Minibinder design notes: Francisella molybdenum cofactor guanylyltransferase

The target is molybdenum cofactor guanylyltransferase from Francisella, an enzyme that attaches a guanine nucleotide to the molybdenum cofactor; the chain used here may be only one domain of it. The binder is a 63-residue helical minibinder. All structures here are computed models, and the changes in binding are a model's predictions, not laboratory observations.

Target sequence: MSISTKKYAGIILAGGLSSRMGKDKSYLNINGKTFLQKSYETLHSVLGDHVYISGHYQGYKCLSDKYPKSGPASAILGISDYLLEDGYKKVVIIPVDMPYIEKSTILKGFERLAKFEAKAVIFDSYFLPCWLDIRNLNKAATTIQSPQNISIKKLLFDNMDCISIQSENIYAKNFININTPNDFNMLNGDKSK

Starting design: MERDSEVMREIRKLAQRGVRERLSLEEVQEQFAAYMRKKGYREGSAEFNHYLNLISELFREIR

This is the structural model for those sequences.
């Protein structure tokens, strides 16, 4: 009988095909690495092989989304059954367009989730990344009538009783969405001093 | 056990309500202490102090 010693998973929300530009942010590149590669490496450094992509990306373990072309909350709901069935207890969800999320931030979110026995944790008003208790997520999913039409804010606060924690001692770059390489260059220019 | 699970639920609930209602830390601590006494925890015990510290820490950290 195989016994998993891992209790935690990480999910990268790469989204489906979207945007008027037809471009997938997962393949945007900073310093020789794609956003997907960078996000995966950060989660892997905490979670080992317990990292999955929401979507279809060659070379990665992926989870199919039951509610494609819907928002991030729907994506989270659409993969929650897989996580429960695989025996995971807690999960961090990160968006692929936050490539500067740090290992220490990932660890802190899990620590706060466990310490306060919370259903969900975020930092400040950043609805992603979020840390979720998987049993409670699956329980919440049974009560949501329109899972393809729920906002991330509603899922977190109305269904998961989310705790919003101050980001004291966490660098702001952790929570910045990067849409173009120029966004990266502007941030580094500010820090070069 | 089940009593301890109820305490953690109250900690999360009261700390968040305290922030929403702009209570002071002292007001949150007093309301929590009253709850704990009602639940049969002895004020000053290790368990009582443990939970009081948890709600105090949570209240300081949440938005």
């Amino acid at each position: 009988m195989s016994i998993s010693t891992k209790k935690y998973a990480g999910i990268i929300l790469a989204g489906g095909l979207s945007s008027r530009m037809g471009k997938d942010k997962s393949y945007l590149n900073i310093n020789g690495k794609t956003f997907l590669q960078k996000s995966y490496e950060t989660l892997h450094s905490v979670l080992g092989d317990h990292v999955y992509i929401s979507g279809h990306y060659q070379g990665y373990k992926c989870l199919s989304d039951k509610y494609p072309k819907s928002g991030p909350a729907s994506a989270i709901l659409g993969i929650s059954d897989y996580l429960l069935e695989d025996g995971y207890k807690k999960v961090v969800i990160i968006p692929v367009d936050m490539p500067y999320i740090e290992k220490s931030t990932i660890l802190k979110g899990f620590e706060r989730l466990a310490k306060f026995e919370a259903k969900a944790v975020i930092f400040d008003s950043y609805f992603l990344p979020c840390w979720l208790d998987i049993r409670n997520l699956n329980k919440a999913a049974t009560t949501i009538q329109s899972p393809q039409n729920i906002s991330i804010k509603k899922l977190l606060f109305d269904n998961m009783d989310c705790i919003s924690i101050q980001s004291e001692n966490i660098y702001a770059k952790n929570f910045i969405n990067i849409n173009t390489p120029n966004d990266f260059n502007m941030l580094n220019g500010d820090k070069s001093k | 056990m089940e009593r301890d699970s109820e305490v953690m639920r109250e900690i999360r609930k009261l700390a968040q309500r305290g922030v929403r209602e702009r209570l002071s830390l002292e007001e949150v601590q007093e309301q929590f202490a009253a709850y704990m006494r009602k639940k049969g925890y002895r004020e000053g015990s290790a368990e009582f102090n443990h939970y009081l510290n948890l709600i105090s820490e949570l209240f300081r950290e949440i938005r």

The starting design laid two of its helices, the first and the third, against one patch of the target. That patch combines the end of a target helix (R112, K115, F116), the loop after it (E117, A118) and a nearby strand with its flanking loops (C162 to Q166). From the binder's helix 1, M8 sat against F116 and E117, R12 hydrogen-bonded through its side chain to the backbone of F116 and E117 while resting on A118 and I163, and the side chain of Q16 bonded to the backbone of C162. From helix 3, L54 lay on K115, L58 on F116 and I163, E57 paired with K115, and E61 paired with R112 while its backbone bonded to that of Q166. The C-terminal R63 touched D124 and Q166, and its backbone bonded to that of S164.

The first candidate carried L54Y + L58W, two aromatic mutations on helix 3. Predicted affinity was much lower, and the starting design stayed the working design. The leucines had covered K115, F116 and I163. With both replaced, the model no longer settled on a reliable placement, so no new contacts can be read. The larger aromatic side chains may not fit here, but this pair cannot say which one did the harm.

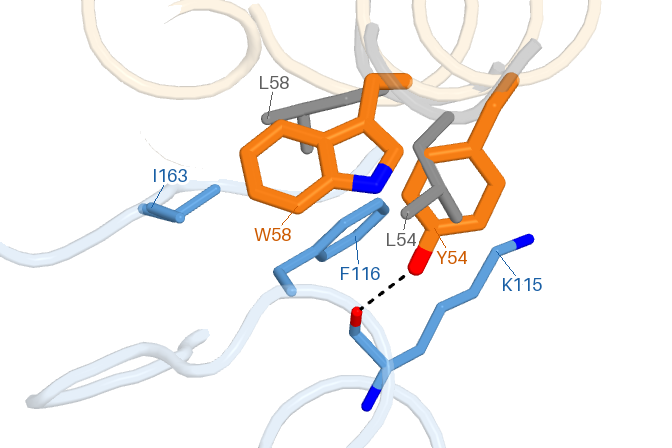
Close-up of L54Y and L58W with target residues K115, F116 and I163; the old side chains are gray, the new ones orange and the target's residues blue. Throughout, dashed lines are the polar contacts of just the one model drawn; a bond that most other predictions lack is treated as absent in the text.

Next came R9A + E43K + E61L: one mutation on helix 1, one in a loop and one on helix 3. Predicted affinity was higher, and this candidate became the working design. R9 and E43 had no steady contact with the target, and neither did their replacements. At position 61, the salt bridge to R112 was gone, but L61 now lay against R112, F116 and I165 and kept its backbone bond to Q166. R63 exchanged its backbone bond with S164 for one to Q166. The greasy contact with F116 and I165 probably helped, though the three mutations were not separated.

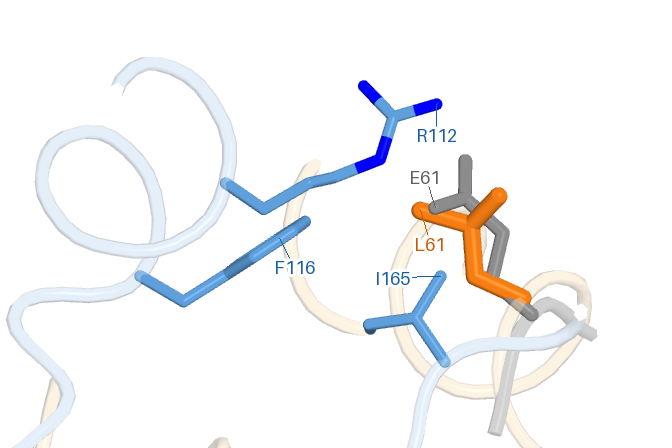
Close-up of E61L with target residues R112, F116 and I165.

The following candidate put aromatics at both ends of the contact surface, M8W + L61Y. Predicted affinity was much lower, so the working design was unchanged. M8 had been resting on F116 and E117, and L61 on R112, F116 and I165; the model gave no trustworthy placement for the replacements. Both new side chains are bulkier, which may be the problem, but the blame cannot be divided between them.

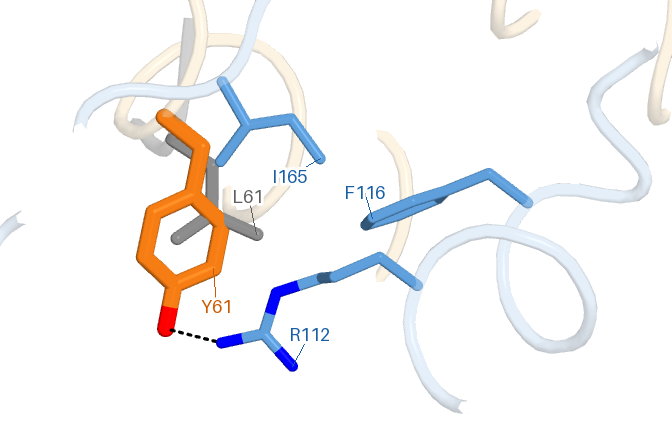
Close-up of L61Y with target residues R112, F116 and I165.

M8L + R12E changed two neighbors on the binding face of helix 1. Again predicted affinity was much lower, and the candidate was dropped. R12 had held the backbone of F116 and E117 and lain along E117, A118 and I163. No dependable pose came back for the pair. A likely contributor is charge: R12E puts an acid where a basic side chain had sat beside the target's acidic E117. The share due to M8L is unknown.

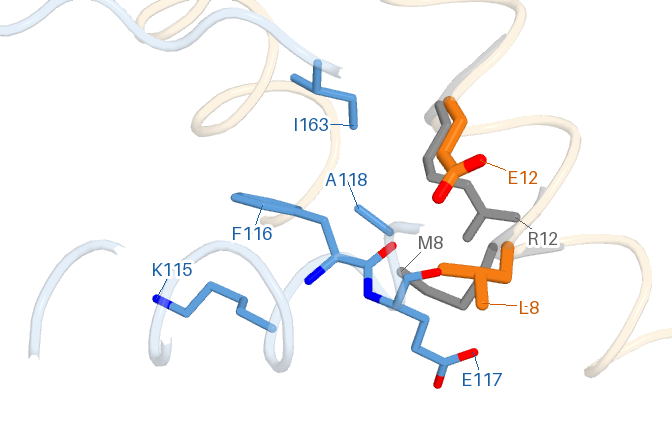
Close-up of M8L and R12E, with the variant laid onto the earlier design's pose, and target residues K115, F116, E117, A118 and I163.

L54Y was then tried alone. Predicted affinity was much lower, and the working design stood. L54 had rested on K115, and with tyrosine there the model once more lost its confident placement. This single mutation was therefore enough to spoil the prediction, whatever L58W had added in the earlier pair. Tyrosine's extra size is a plausible cause.

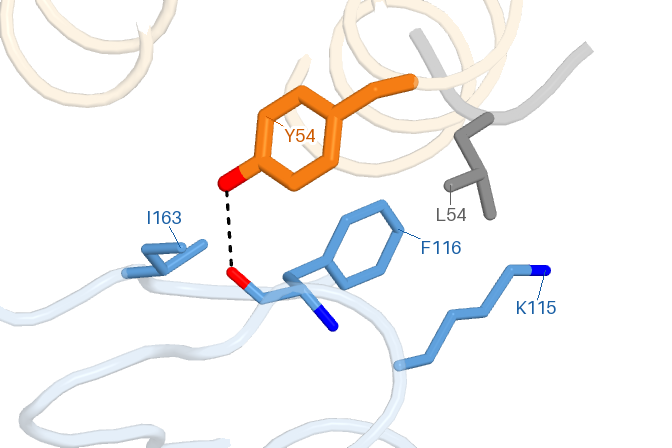
Close-up of L54Y with target residues K115, F116 and I163.

F32M + K43E paired a mutation on helix 2 with a return to the original loop residue at position 43. Predicted affinity was essentially unchanged, and the candidate was not carried forward. Neither position had a steady contact with the target before or after, which fits the flat result. It also hints that E43K had contributed little to the earlier gain, unless F32M masked an effect.

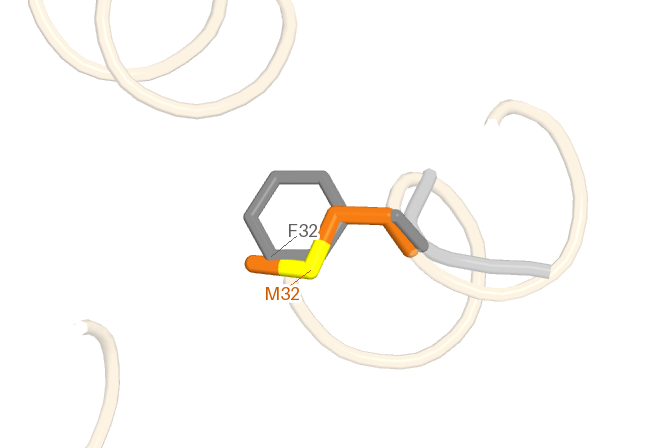
Close-up of F32M, with no target residue near enough to be drawn.

E57K reversed a charge in the middle of helix 3. Predicted affinity was much lower, and the working design was kept. E57 had formed a salt bridge with K115 and lain against both K115 and F116. The lysine variant had no reliable pose. The probable reason is simple: a positive side chain was placed where the target already presents K115, with R112 close by.

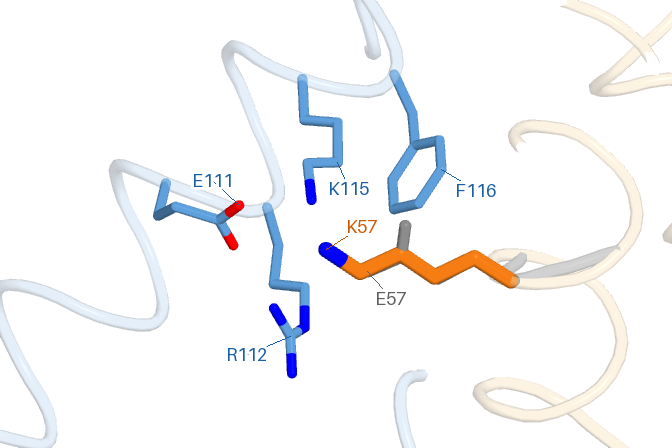
Close-up of E57K, with the variant laid onto the earlier design's pose, and target residues E111, R112, K115 and F116.

M8F tested position 8 by itself. Predicted affinity was lower, though this time without the collapse seen in the earlier pairs, and the candidate was set aside. The phenylalanine rested on the same two target residues as the methionine, F116 and E117, so the listed contacts do not explain the loss.

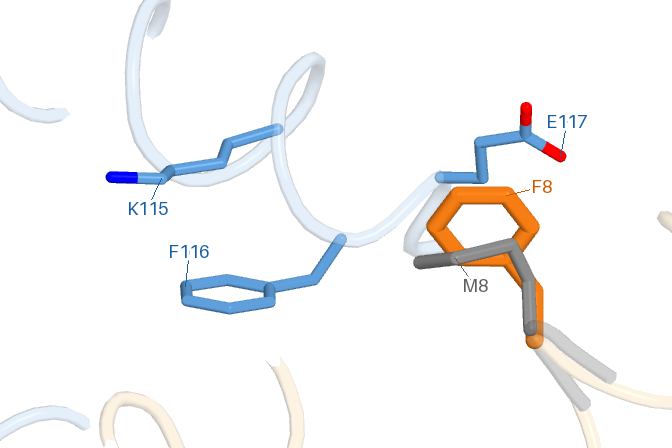
Close-up of M8F with target residues K115, F116 and E117.

E6K + L61E + I62Q combined a mutation on the outer part of helix 1 with two near the end of helix 3. Predicted affinity was lower, and the working design remained. E61 regained its salt bridge with R112, and E57 gained one too, but the contacts of L61 with F116 and I165 disappeared. I62 had lain against I165, whereas Q62 made only slight contact with I163, S164 and Q166. R12 lost its touch on I163, and R63 its backbone bond to Q166. Exchanging greasy side chains for polar ones beside F116 and I165 probably cost more than the added charge pairs returned, though the mutations were not tested apart.

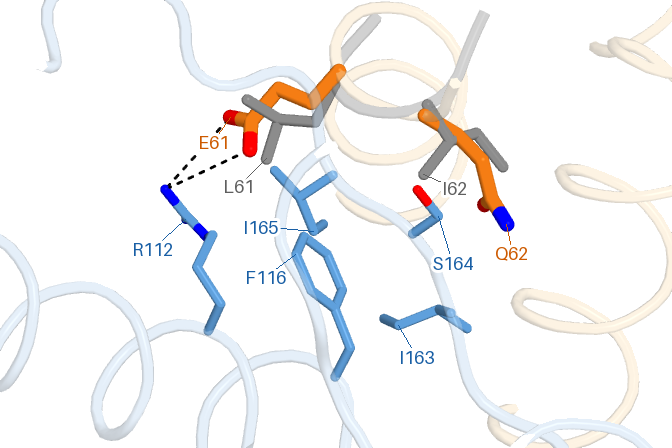
Close-up of L61E and I62Q with target residues R112, F116, I163, S164 and I165.

L54V + L58I + R60K made three conservative-looking mutations on helix 3. Predicted affinity was much lower, and nothing was carried forward. L54 had covered K115 and L58 had covered F116, while R60 only grazed Q166. The model could not place the variant with confidence. Valine is smaller than leucine and isoleucine is differently shaped, so the fit may have suffered, but the three effects are tangled together.

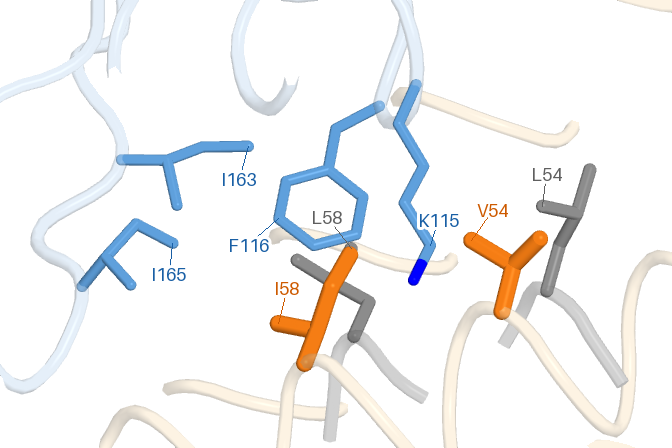
Close-up of L54V and L58I with target residues K115, F116, I163 and I165.

D4H + S5E changed two adjacent residues near the start of helix 1. Predicted affinity was higher, and this became the working design. Neither original residue had a steady contact. H4 now hydrogen-bonded to E117 and lay against it, while E5 touched nothing on the target. Replacing an acid near the acidic E117 with a residue that can bond to it is a reasonable explanation, although S5E was never tested separately.

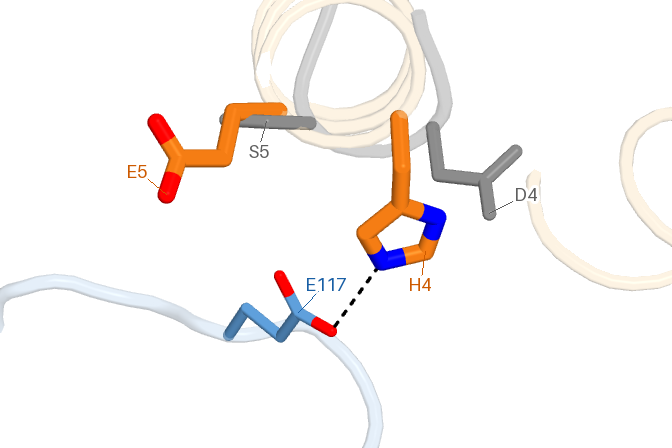
Close-up of D4H and S5E with target residue E117.

H4Y + I62S altered that new histidine and a greasy residue on helix 3. Predicted affinity was much lower, and the working design held. H4 had bonded to E117 and I62 had covered I165; the variant had no dependable pose. Serine is small and polar, a poor substitute for isoleucine beside I165, but the part played by H4Y cannot be separated out.

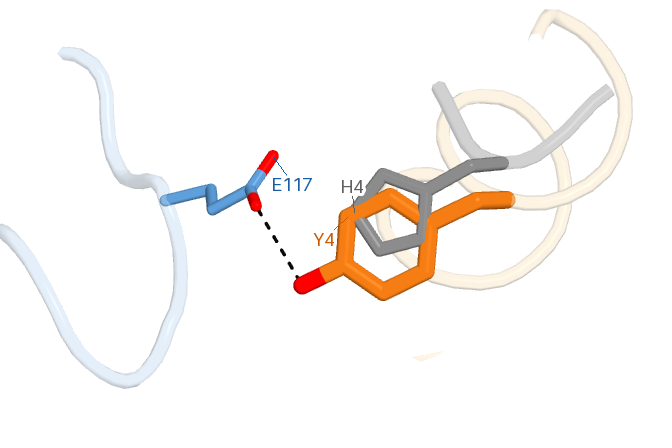
Close-up of H4Y with target residue E117.

E26A + I55V touched helix 2 and a part of helix 3 without steady target contact. Predicted affinity was about the same, so the candidate was not adopted. Neither position met the target before or after, in keeping with the result.

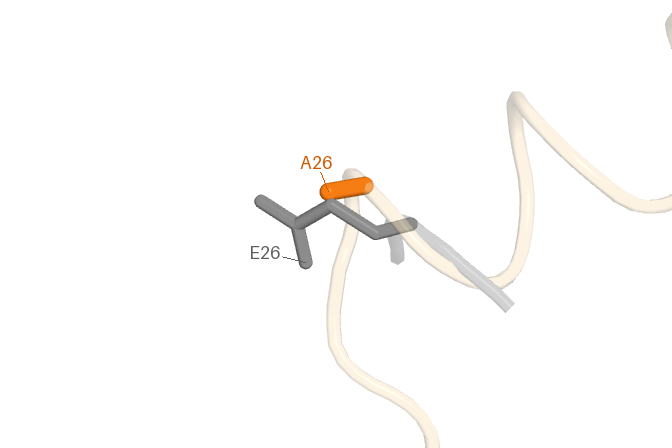
Close-up of E26A, with no target residue near enough to be drawn.

N53S was a lone mutation on helix 3. Predicted affinity was higher, and it was carried into the working design. Neither N53 nor S53 had a steady contact with the target, so the contacts give no reason for the gain.

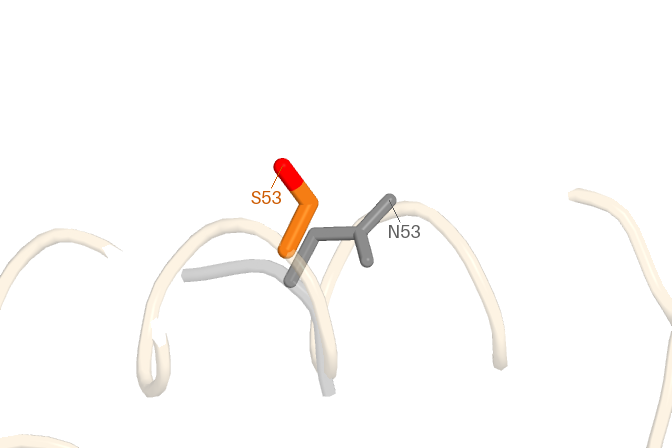
Close-up of N53S, with no target residue near enough to be drawn.

Q16N shortened a side chain on helix 1. Predicted affinity was lower, and the working design was retained. Q16 had hydrogen-bonded to the backbone of C162, while N16 merely grazed that residue. Asparagine has the same amide group on a shorter side chain, so it probably falls short.

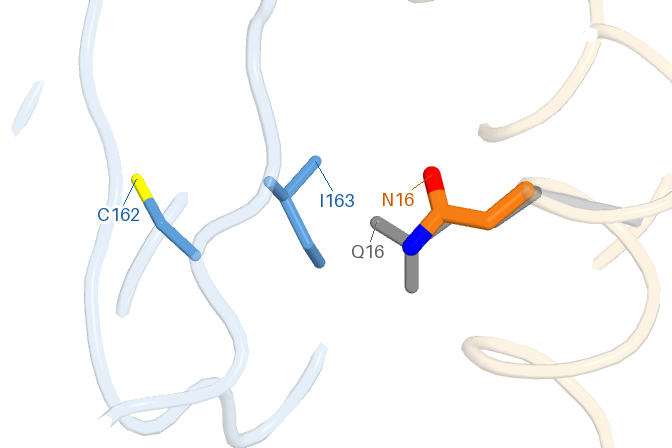
Close-up of Q16N with target residues C162 and I163.

The overall best was therefore the working design that included N53S. It differs from the start by D4H, S5E, R9A, E43K, N53S and E61L, and its predicted affinity is much higher than the starting design's.

Final design: MERHEEVMAEIRKLAQRGVRERLSLEEVQEQFAAYMRKKGYRKGSAEFNHYLSLISELFRLIR

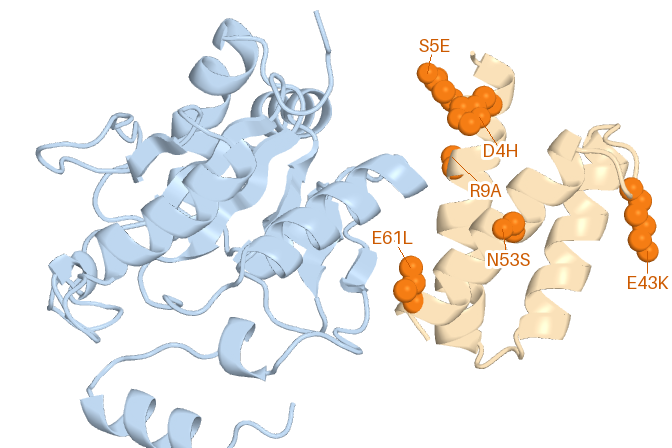
The whole final complex, with the target in pale blue, the binder in pale orange and the side chains that differ from the start as orange spheres.

Taken together, the predictions favor a binder that covers the target's F116 and I165 with greasy side chains and meets its charges with suitable partners. Leucine at 61 and isoleucine at 62 serve the first need; polar replacements there went with losses, though always in combination. Leucine is also favored at 54, where tyrosine alone was harmful, and probably at 58, where other residues were tried only alongside further mutations. Methionine suits position 8: phenylalanine alone was worse, and tryptophan and leucine appeared only in losing pairs.

For polar contacts, the predictions favor an acid at 57 facing K115, and a lysine there should be avoided. Glutamine at 16 reaches the backbone of C162 better than asparagine. Arginine at 12 holds the backbone of F116 and E117, and an acid there looks risky, though it was tested only with M8L. Histidine at 4 appears to suit E117, with the same caution about paired mutations. Away from the interface, mutations at 26, 32, 43 and 55 made little predicted difference in the pairs tried, yet N53S shows that a position without target contact can still matter to the prediction.